The target is an FMN-binding protein of the pyridoxamine 5'-phosphate oxidase-related family from Aminomonas paucivorans: MRPPPLEGIPRVRQLLQTQRFAVLATEDPEGPYASLVGFAPREGLGVLVFATPRGTRKFGNLIRTGRGALLVDDRPASPEDLGDGAALTVLGEAREAPDREGARRVLLARHPLLEGFTASPGCALVELAVRRLLLVTRFQHVTVFAPEDLA

The starting binder is a helical miniprotein of 67 residues: SEEIAEAIVKIIYEAIQGSKLDKSEVKQQISILKDLIRRGRLSPFLRGRAEDLIEFLEMILYSLENN

In silico complex, binder last:
Amino acid sequence: MRPPPLEGIPRVRQLLQTQRFAVLATEDPEGPYASLVGFAPREGLGVLVFATPRGTRKFGNLIRTGRGALLVDDRPASPEDLGDGAALTVLGEAREAPDREGARRVLLARHPLLEGFTASPGCALVELAVRRLLLVTRFQHVTVFAPEDLA
Amino acid sequence: SEEIAEAIVKIIYEAIQGSKLDKSEVKQQISILKDLIRRGRLSPFLRGRAEDLIEFLEMILYSLENN
Repeated sequence: MRPPPLEGIPRVRQLLQTQRFAVLATEDPEGPYASLVGFAPREGLGVLVFATPRGTRKFGNLIRTGRGALLVDDRPASPEDLGDGAALTVLGEAREAPDREGARRVLLARHPLLEGFTASPGCALVELAVRRLLLVTRFQHVTVFAPEDLA
Repeated sequence: SEEIAEAIVKIIYEAIQGSKLDKSEVKQQISILKDLIRRGRLSPFLRGRAEDLIEFLEMILYSLENN
């Protein structure tokens, strides 16, 4: 068994360290549900944090199932840019953050404009514990990583 | 047109990525996105993006109005 390709790891780190938004996929009773969230990684990149109002469909799905995925993409929505972009799928387990203030601090480092909202009781802070990462570059080159590959 | 509406959504998305926004700008961006949705100028995919952007901007607006 070969170790994962090292050349992909810097790109995975770059995407997690530089992108501010991701598509969140959740399991909804009516089928898969996708929505956009602002996120930030904890140091070590094994946990991603985001905020949502508690009454949202995404929050209900995450708490009910404990599962979620984030698609982190630096590609423009234009066809002429397909050759240079990358997309990262992060598969993970979701929970409301057990350390609310720690999670809030992580998120505010990347999203300082959420200061007031994240202090409010209507804000849920969610942690996605990374289980697997799939990097797609230059069309169909797919590479799979474990969170420990990023440490 | 649909191309112009798409460009507006992209501009707003880019503006919130790395810019500081004041209350007036956030309110204006929310209004623009709601107008695009109401007029039916967005593809289903971009309509979903616009709705998500409105939610995020409303979280920012809450913060600016309560600080």

The site on the target combines strand residues, including the hydrophobic F21 and L36, with a loop and helix running from H111 to F117. Binder helix 1 lies by target R20 and F21, while helix 3 stretches from target L36 past P53 and K58 to F117. All structures and effects on binding come from prediction, so they are presumably sensible estimates, but none has been measured.

The first design, R49Q+D52S+S63G, leaves predicted binding essentially unchanged. In helix 3, binder R49 only grazes target V23 and L36, so glutamine has little to lose. Serine at 52 preserves the aspartate's hydrogen bond to the backbone of target L36. Glycine at 63 gives up the serine's hydrogen bonds to the backbone of target L113, G116 and F117, which suggests that these are dispensable in this combination. The starting binder remains the best design so far.

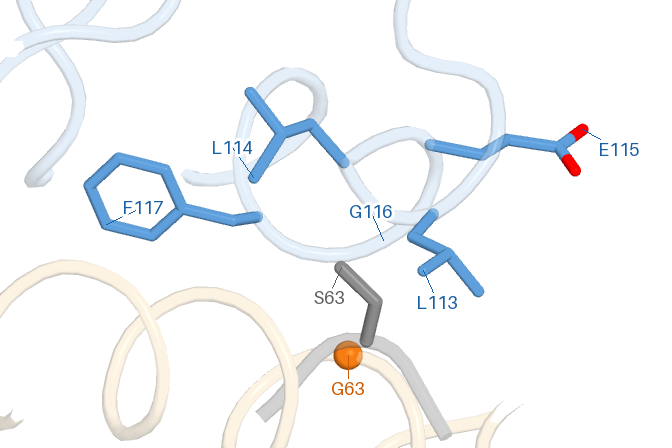
S63G is shown beside target residues L113 to F117, with the old side chain in gray, the new one in orange and the target in blue. Each close-up shows one of several predicted models, with close polar atoms joined by dashes; the text follows the consensus of the predictions, so the two can differ.

I16Q reduces predicted binding. Binder I16, in helix 1, rests against target F21 and hydrogen bonds to target R20 through its backbone. The variant cannot be placed reliably on the target. Glutamine has the same backbone, so the likelier cost is the loss of hydrophobic cover for the F21 ring, and the change is dropped.

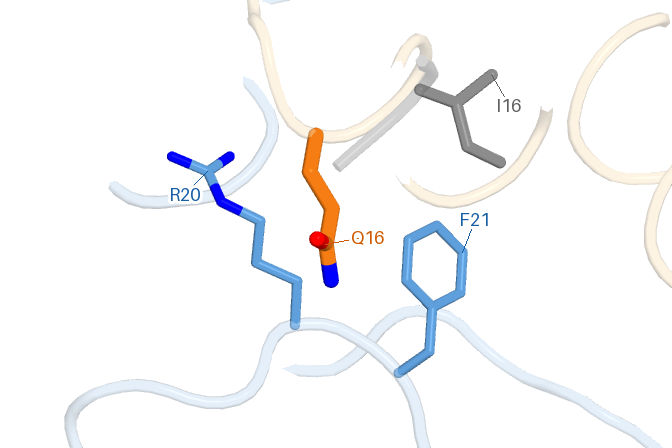
I16Q is shown with target R20 and F21.

With F56S+N67F, there is a large predicted loss. Binder F56 sits in helix 3 against target F21, H111 and L114, whereas the terminal N67 only brushes target E115 and G116. No dependable complex emerges. Replacing a central aromatic ring with a small hydroxyl is the more plausible cause, although the two changes are not separated.

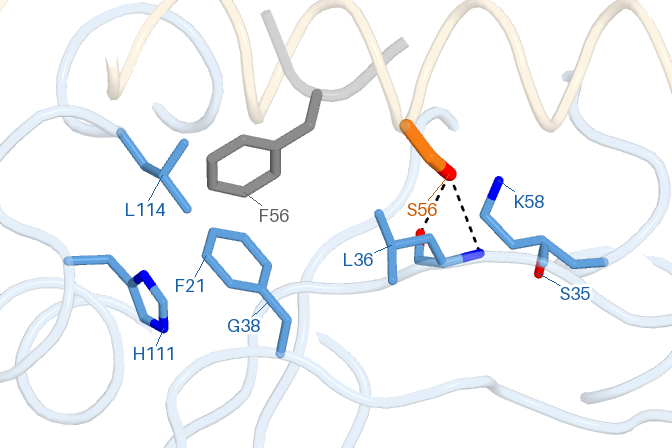
F56S is shown among target F21, S35, L36, G38, K58, H111 and L114.

G48K is predicted to boost binding greatly. Glycine at this position in helix 3 makes no lasting contact, but lysine lies against target Y33 and hydrogen bonds to the backbone of target A34. Its long aliphatic stem suits an aromatic surface, and its amino group can donate to a backbone carbonyl. Replacing glycine may also steady the helix. This becomes the best design so far.

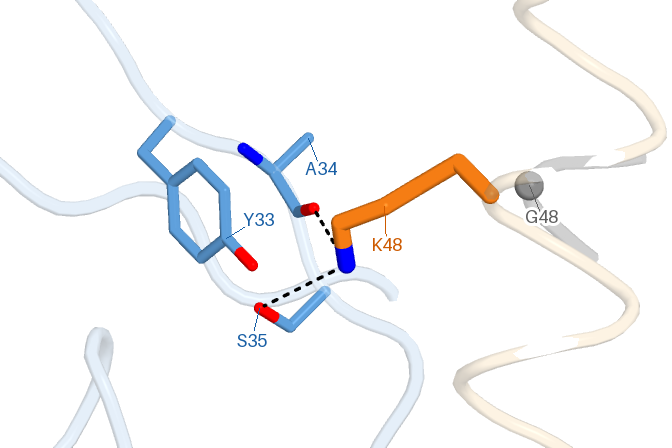
G48K is shown beside target Y33, A34 and S35.

Y13F+L21F+F56G is predicted to bind much worse. Binder Y13 normally covers target F21 and L36, and binder L21, in a loop, meets target L113. The variant has no reliable placement. Both new phenylalanines retain hydrophobic character, while glycine at 56 removes the ring that meets target F21 and L114 and may loosen the helix. Suspicion again falls on position 56, without singling it out.

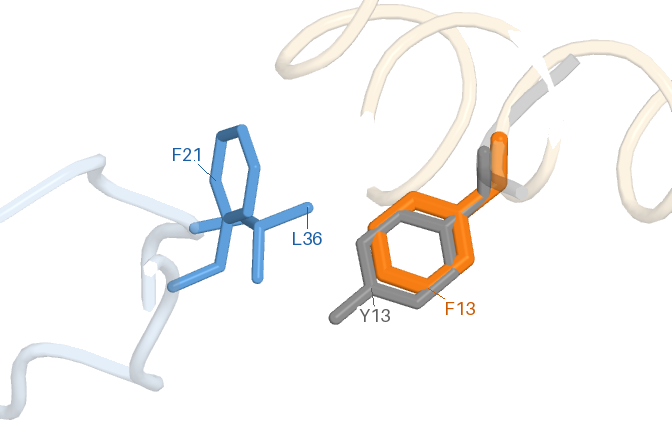
Y13F is shown with target F21 and L36.

For D52V+S63A, predicted binding is sharply reduced. Both original binder side chains hydrogen bond to the target backbone, D52 at L36 and S63 at L113, G116 and F117. Neither replacement can do so, and the binding mode becomes uncertain. Since position 63 has already tolerated glycine in another combination, valine at 52 is the stronger suspect, though alanine may contribute.

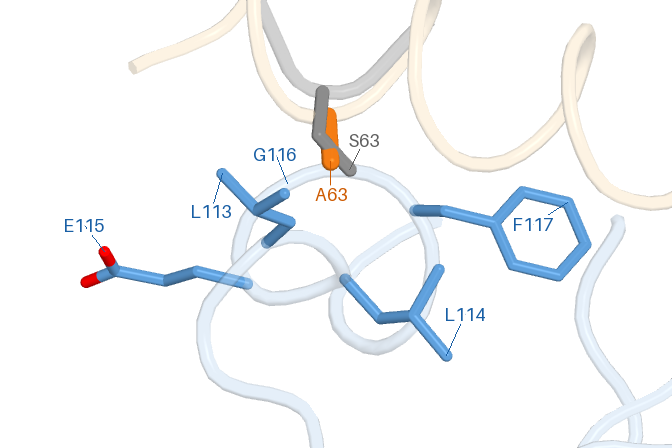
S63A, laid onto the earlier design's pose, is shown with target L113 to F117.

D52T on its own brings a large predicted loss. Binder D52 nestles against target S35 and L36, and with threonine there is no trustworthy complex to inspect. A hydroxyl is evidently not enough, although serine kept the hydrogen bond earlier. Threonine and valine both branch at the beta carbon, which is unfavorable in a helix and may crowd this close approach to the target strand.

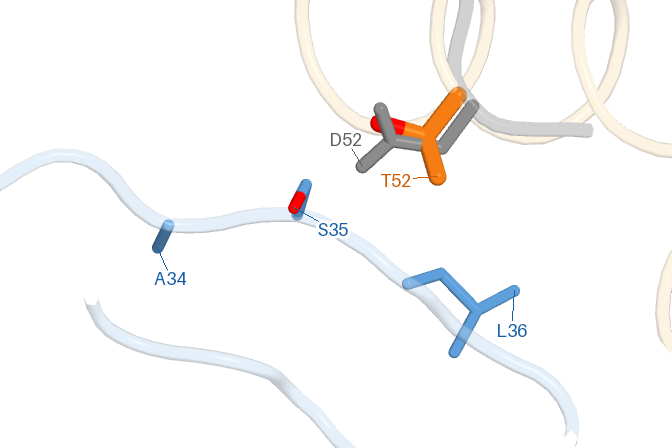
D52T is shown beside target A34, S35 and L36.

Y13V+I60V is predicted to diminish binding. Valine at binder position 60 still reaches target L113, as isoleucine does. At 13, however, the tyrosine's contact with target F21 and L36 dwindles to a light touch on F21. The backbone hydrogen bond from binder I16 to target R20 also disappears, as does the contact between binder M59 and target L114. New contacts from binder Q17 to target R20 and binder R49 to target L36 apparently fail to compensate.

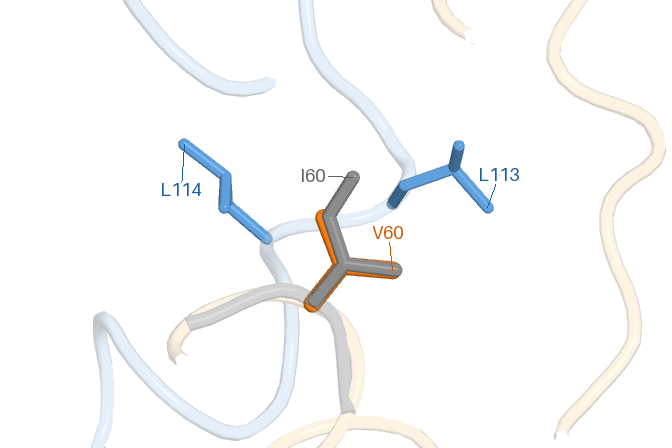
I60V is shown with target L113 and L114.

K48Y is predicted to be strongly deleterious. The binder's lysine engages both target Y33 and the A34 backbone, whereas tyrosine holds no stable contact. An aromatic ring might seem a natural partner for target Y33, but the position appears to favor the reach and flexibility of lysine over bulk alone. K48 stays.

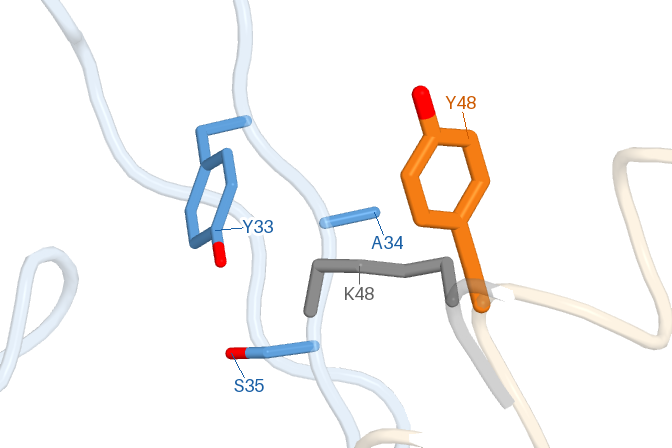
K48Y is shown beside target Y33, A34 and S35.

The pair E55Q+M59W greatly reduces predicted binding. Binder E55 touches target P53 and forms a salt bridge with target K58, while binder M59 fits among target A51, P53, L114 and F117. Glutamine removes the charge, and tryptophan puts a broad, rigid ring where a flexible chain lay. The variant finds no convincing position on the target, and either change could be responsible.

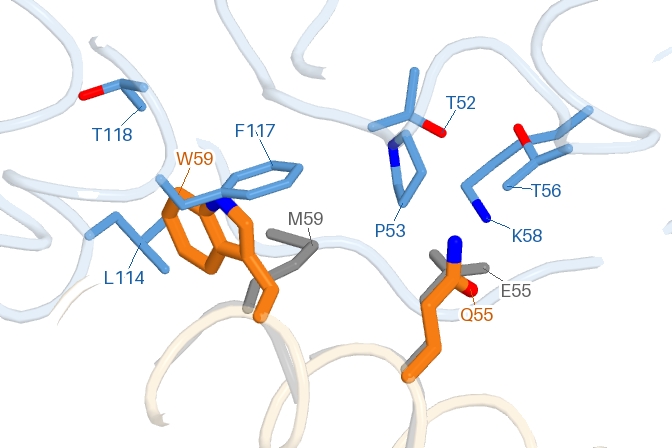
M59W and E55Q, laid onto the earlier design's pose, are shown with target T52, P53, T56, K58, L114, F117 and T118.

S19V+L64Y yields a predicted gain. Valine in the binder loop at 19 skims target R20 and L113, as serine does, and also brushes target R110. Tyrosine at 64 just reaches target L113, where leucine makes no consistent contact. Nearby, binder G18 gains a backbone hydrogen bond to target R20, while binder Y13 leaves target F21. These modest shifts do not clearly explain the gain. Both changes enter the best design so far.

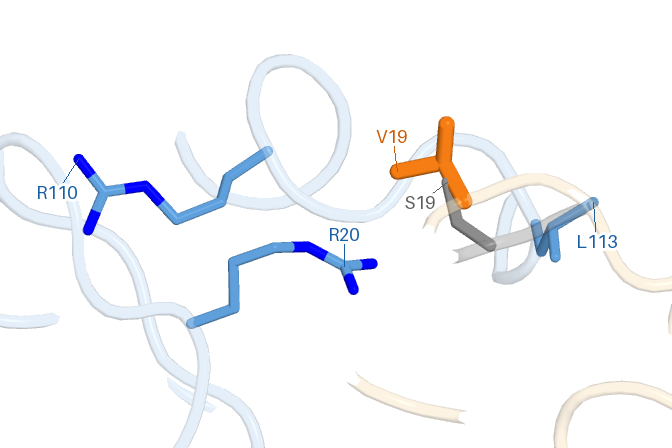
S19V is shown with target R20, R110 and L113.

With I12F+A15L, predicted binding is improved. Neither original helix 1 residue keeps a hold on the target. Now binder F12 lies on target L36, and binder L15 covers target F21 while its backbone hydrogen bonds to target R20. The larger hydrophobic side chains seem to take over from their neighbors: binder Y13 leaves target L36 for P79, and binder I16 leaves target F21. Binder Q17 trades its hydrogen bond to target R20 for one to the A77 backbone. The pair is carried forward.

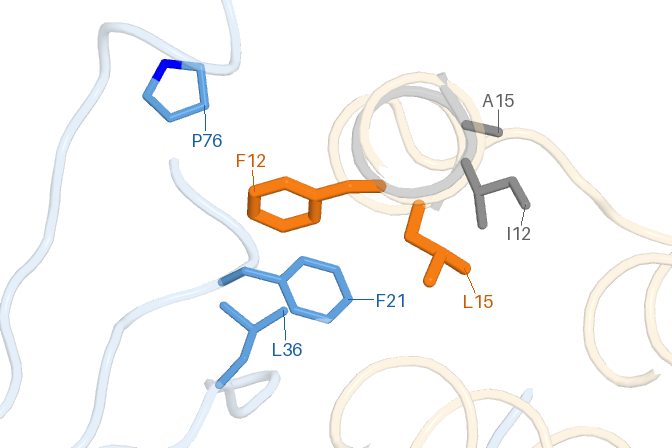
I12F and A15L are shown with target F21, L36 and P76.

Y13R+D52Q+M59A is predicted to bind far worse. The changes affect binder Y13 at target P79, binder D52 at target S35 and L36, and binder M59 at target P53, L114 and F117. The complex is too uncertain to apportion the loss. Glutamine may be too long to reproduce the aspartate's hydrogen bond, and alanine is probably too short to fill the methionine's hydrophobic niche.

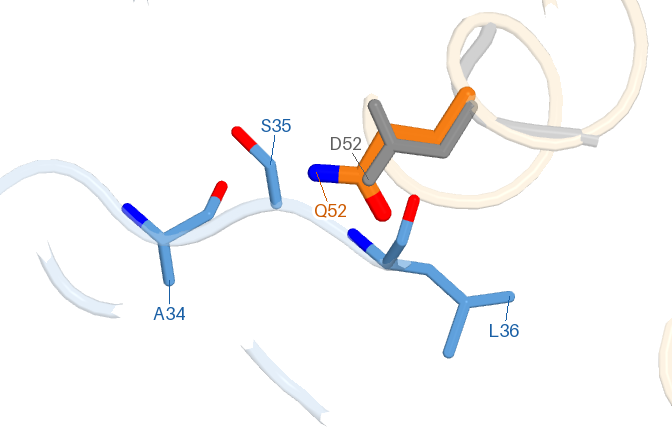
D52Q, laid onto the earlier design's pose, is shown with target A34, S35 and L36.

S63D is predicted to diminish binding substantially. Binder S63 hydrogen bonds to the backbone of target L113, G116 and F117, but aspartate keeps only the bond to G116 and loses contact with target L114. Helix 1 also lets go of target A77 and P79. Because glycine was tolerated earlier, the missing bonds are probably only part of the explanation: a larger, charged group seems to fit poorly so close to the target backbone.

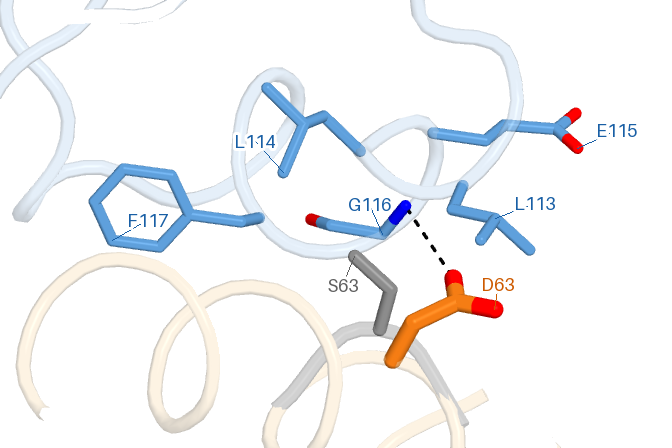
S63D is shown beside target L113 to F117.

Y13S+I16Q+N66H is predicted to be beneficial. Binder S13 gives up target P79, and binder Q16 gives up target P76 and A77 while retaining the backbone hydrogen bond to target R20. Position 66 stays clear of the target with either residue. Binder Q17 loses its bond to target A77, and binder L53 gains contact with target L36, so the contacts offer no clear cause for the gain. I16Q alone was predicted to be deleterious earlier, but binder F12 and L15 now cover target F21, which may free position 16 to be polar. All three changes join the best design so far.

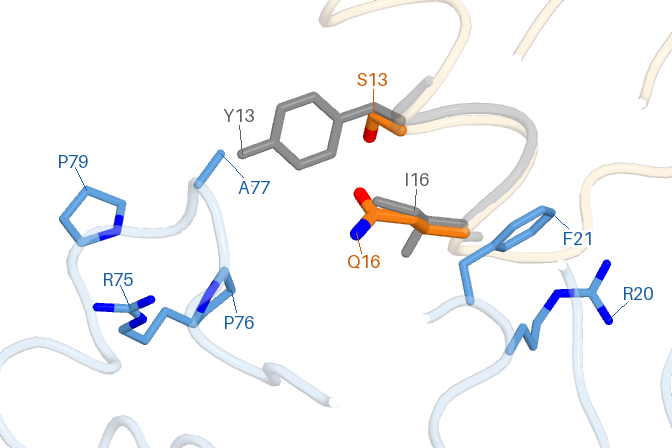
I16Q and Y13S are shown with target R20, F21, R75, P76, A77 and P79.

Q16F+L21V produces a large predicted loss. Binder F16 keeps the backbone hydrogen bond to target R20 and adds contact with target F21 and P76, while binder position 21 only grazes target L113 before and after. Elsewhere, binder F12 loses target F21, binder L53 loses target L36, and binder F56 loses target H111. The new ring may compete for a surface that is already occupied, although an effect of the valine cannot be excluded.

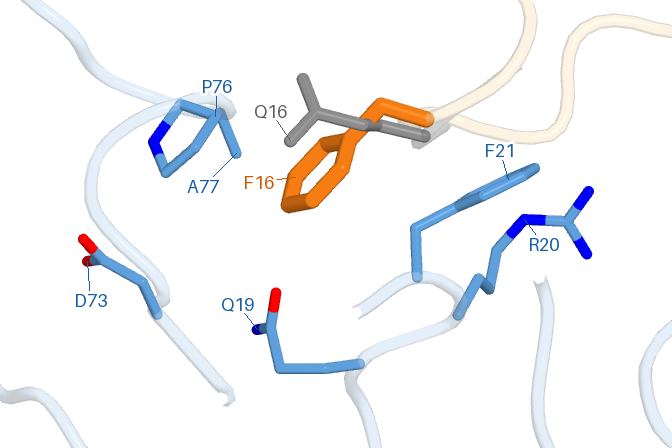
Q16F is shown with target Q19, R20, F21, D73, P76 and A77.

E55Y reduces predicted binding markedly. Tyrosine still meets target P53 and adds target T56, but it cannot form the glutamate's salt bridge with target K58. Binder M59 also loses target P53 and L114, and binder L53 loses target L36, despite a new hydrogen bond from binder Y62 to target S120. Both the lost charge and the disturbed packing probably matter, and E55 is retained.

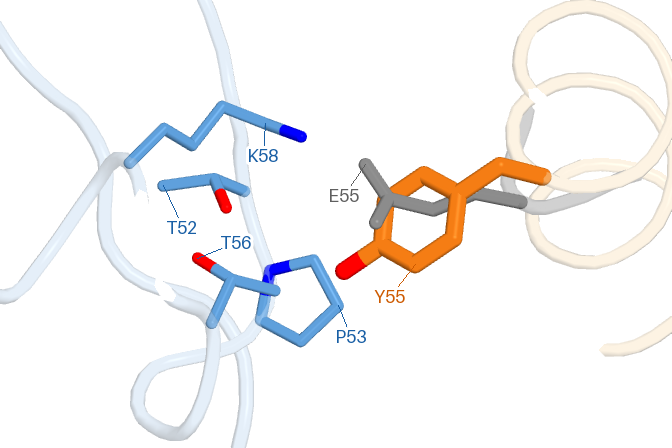
E55Y is shown with target T52, P53, T56 and K58.

The best design overall carries I12F+Y13S+A15L+I16Q+S19V+G48K+L64Y+N66H, has a confidently modelled interface, and is predicted to bind much better than the starting binder: SEEIAEAIVKIFSELQQGVKLDKSEVKQQISILKDLIRRGRLSPFLRKRAEDLIEFLEMILYSYEHN

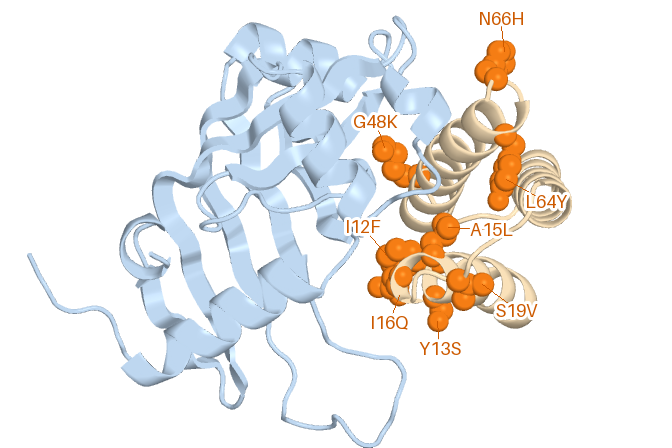
The whole final complex is shown with the target in pale blue, the binder in pale orange and the side chains that differ from the start as orange spheres.

For this target, the predictions favor a hydrophobic center with well-fitted polar contacts around it. In binder helix 1, F12 and L15 cover target F21 and L36, while the backbone at 15 and 16 hydrogen bonds to target R20. With that cover in place, binder positions 13 and 16 can be polar. In helix 3, binder L53 meets target L36, the aromatic F56 spans target F21, H111 and L114, and the flexible M59 fits among target P53, L114 and F117. Binder I60 and Y62 extend the interface to target L113 and to G116, F117 and S120, respectively.

The favored polar residues on the binder are lysine at 48 for target Y33 and the A34 backbone, a short side chain without beta branching such as aspartate at 52 for the L36 backbone, glutamate at 55 for K58, and a small neutral residue such as serine at 63 for the backbone around G116. The predictions argue against tyrosine at 48 or 55, threonine at 52 and aspartate at 63. On the weaker evidence of combined changes, they also discourage shrinking F56, making M59 much larger or smaller, and adding a ring at 16 once target F21 is covered.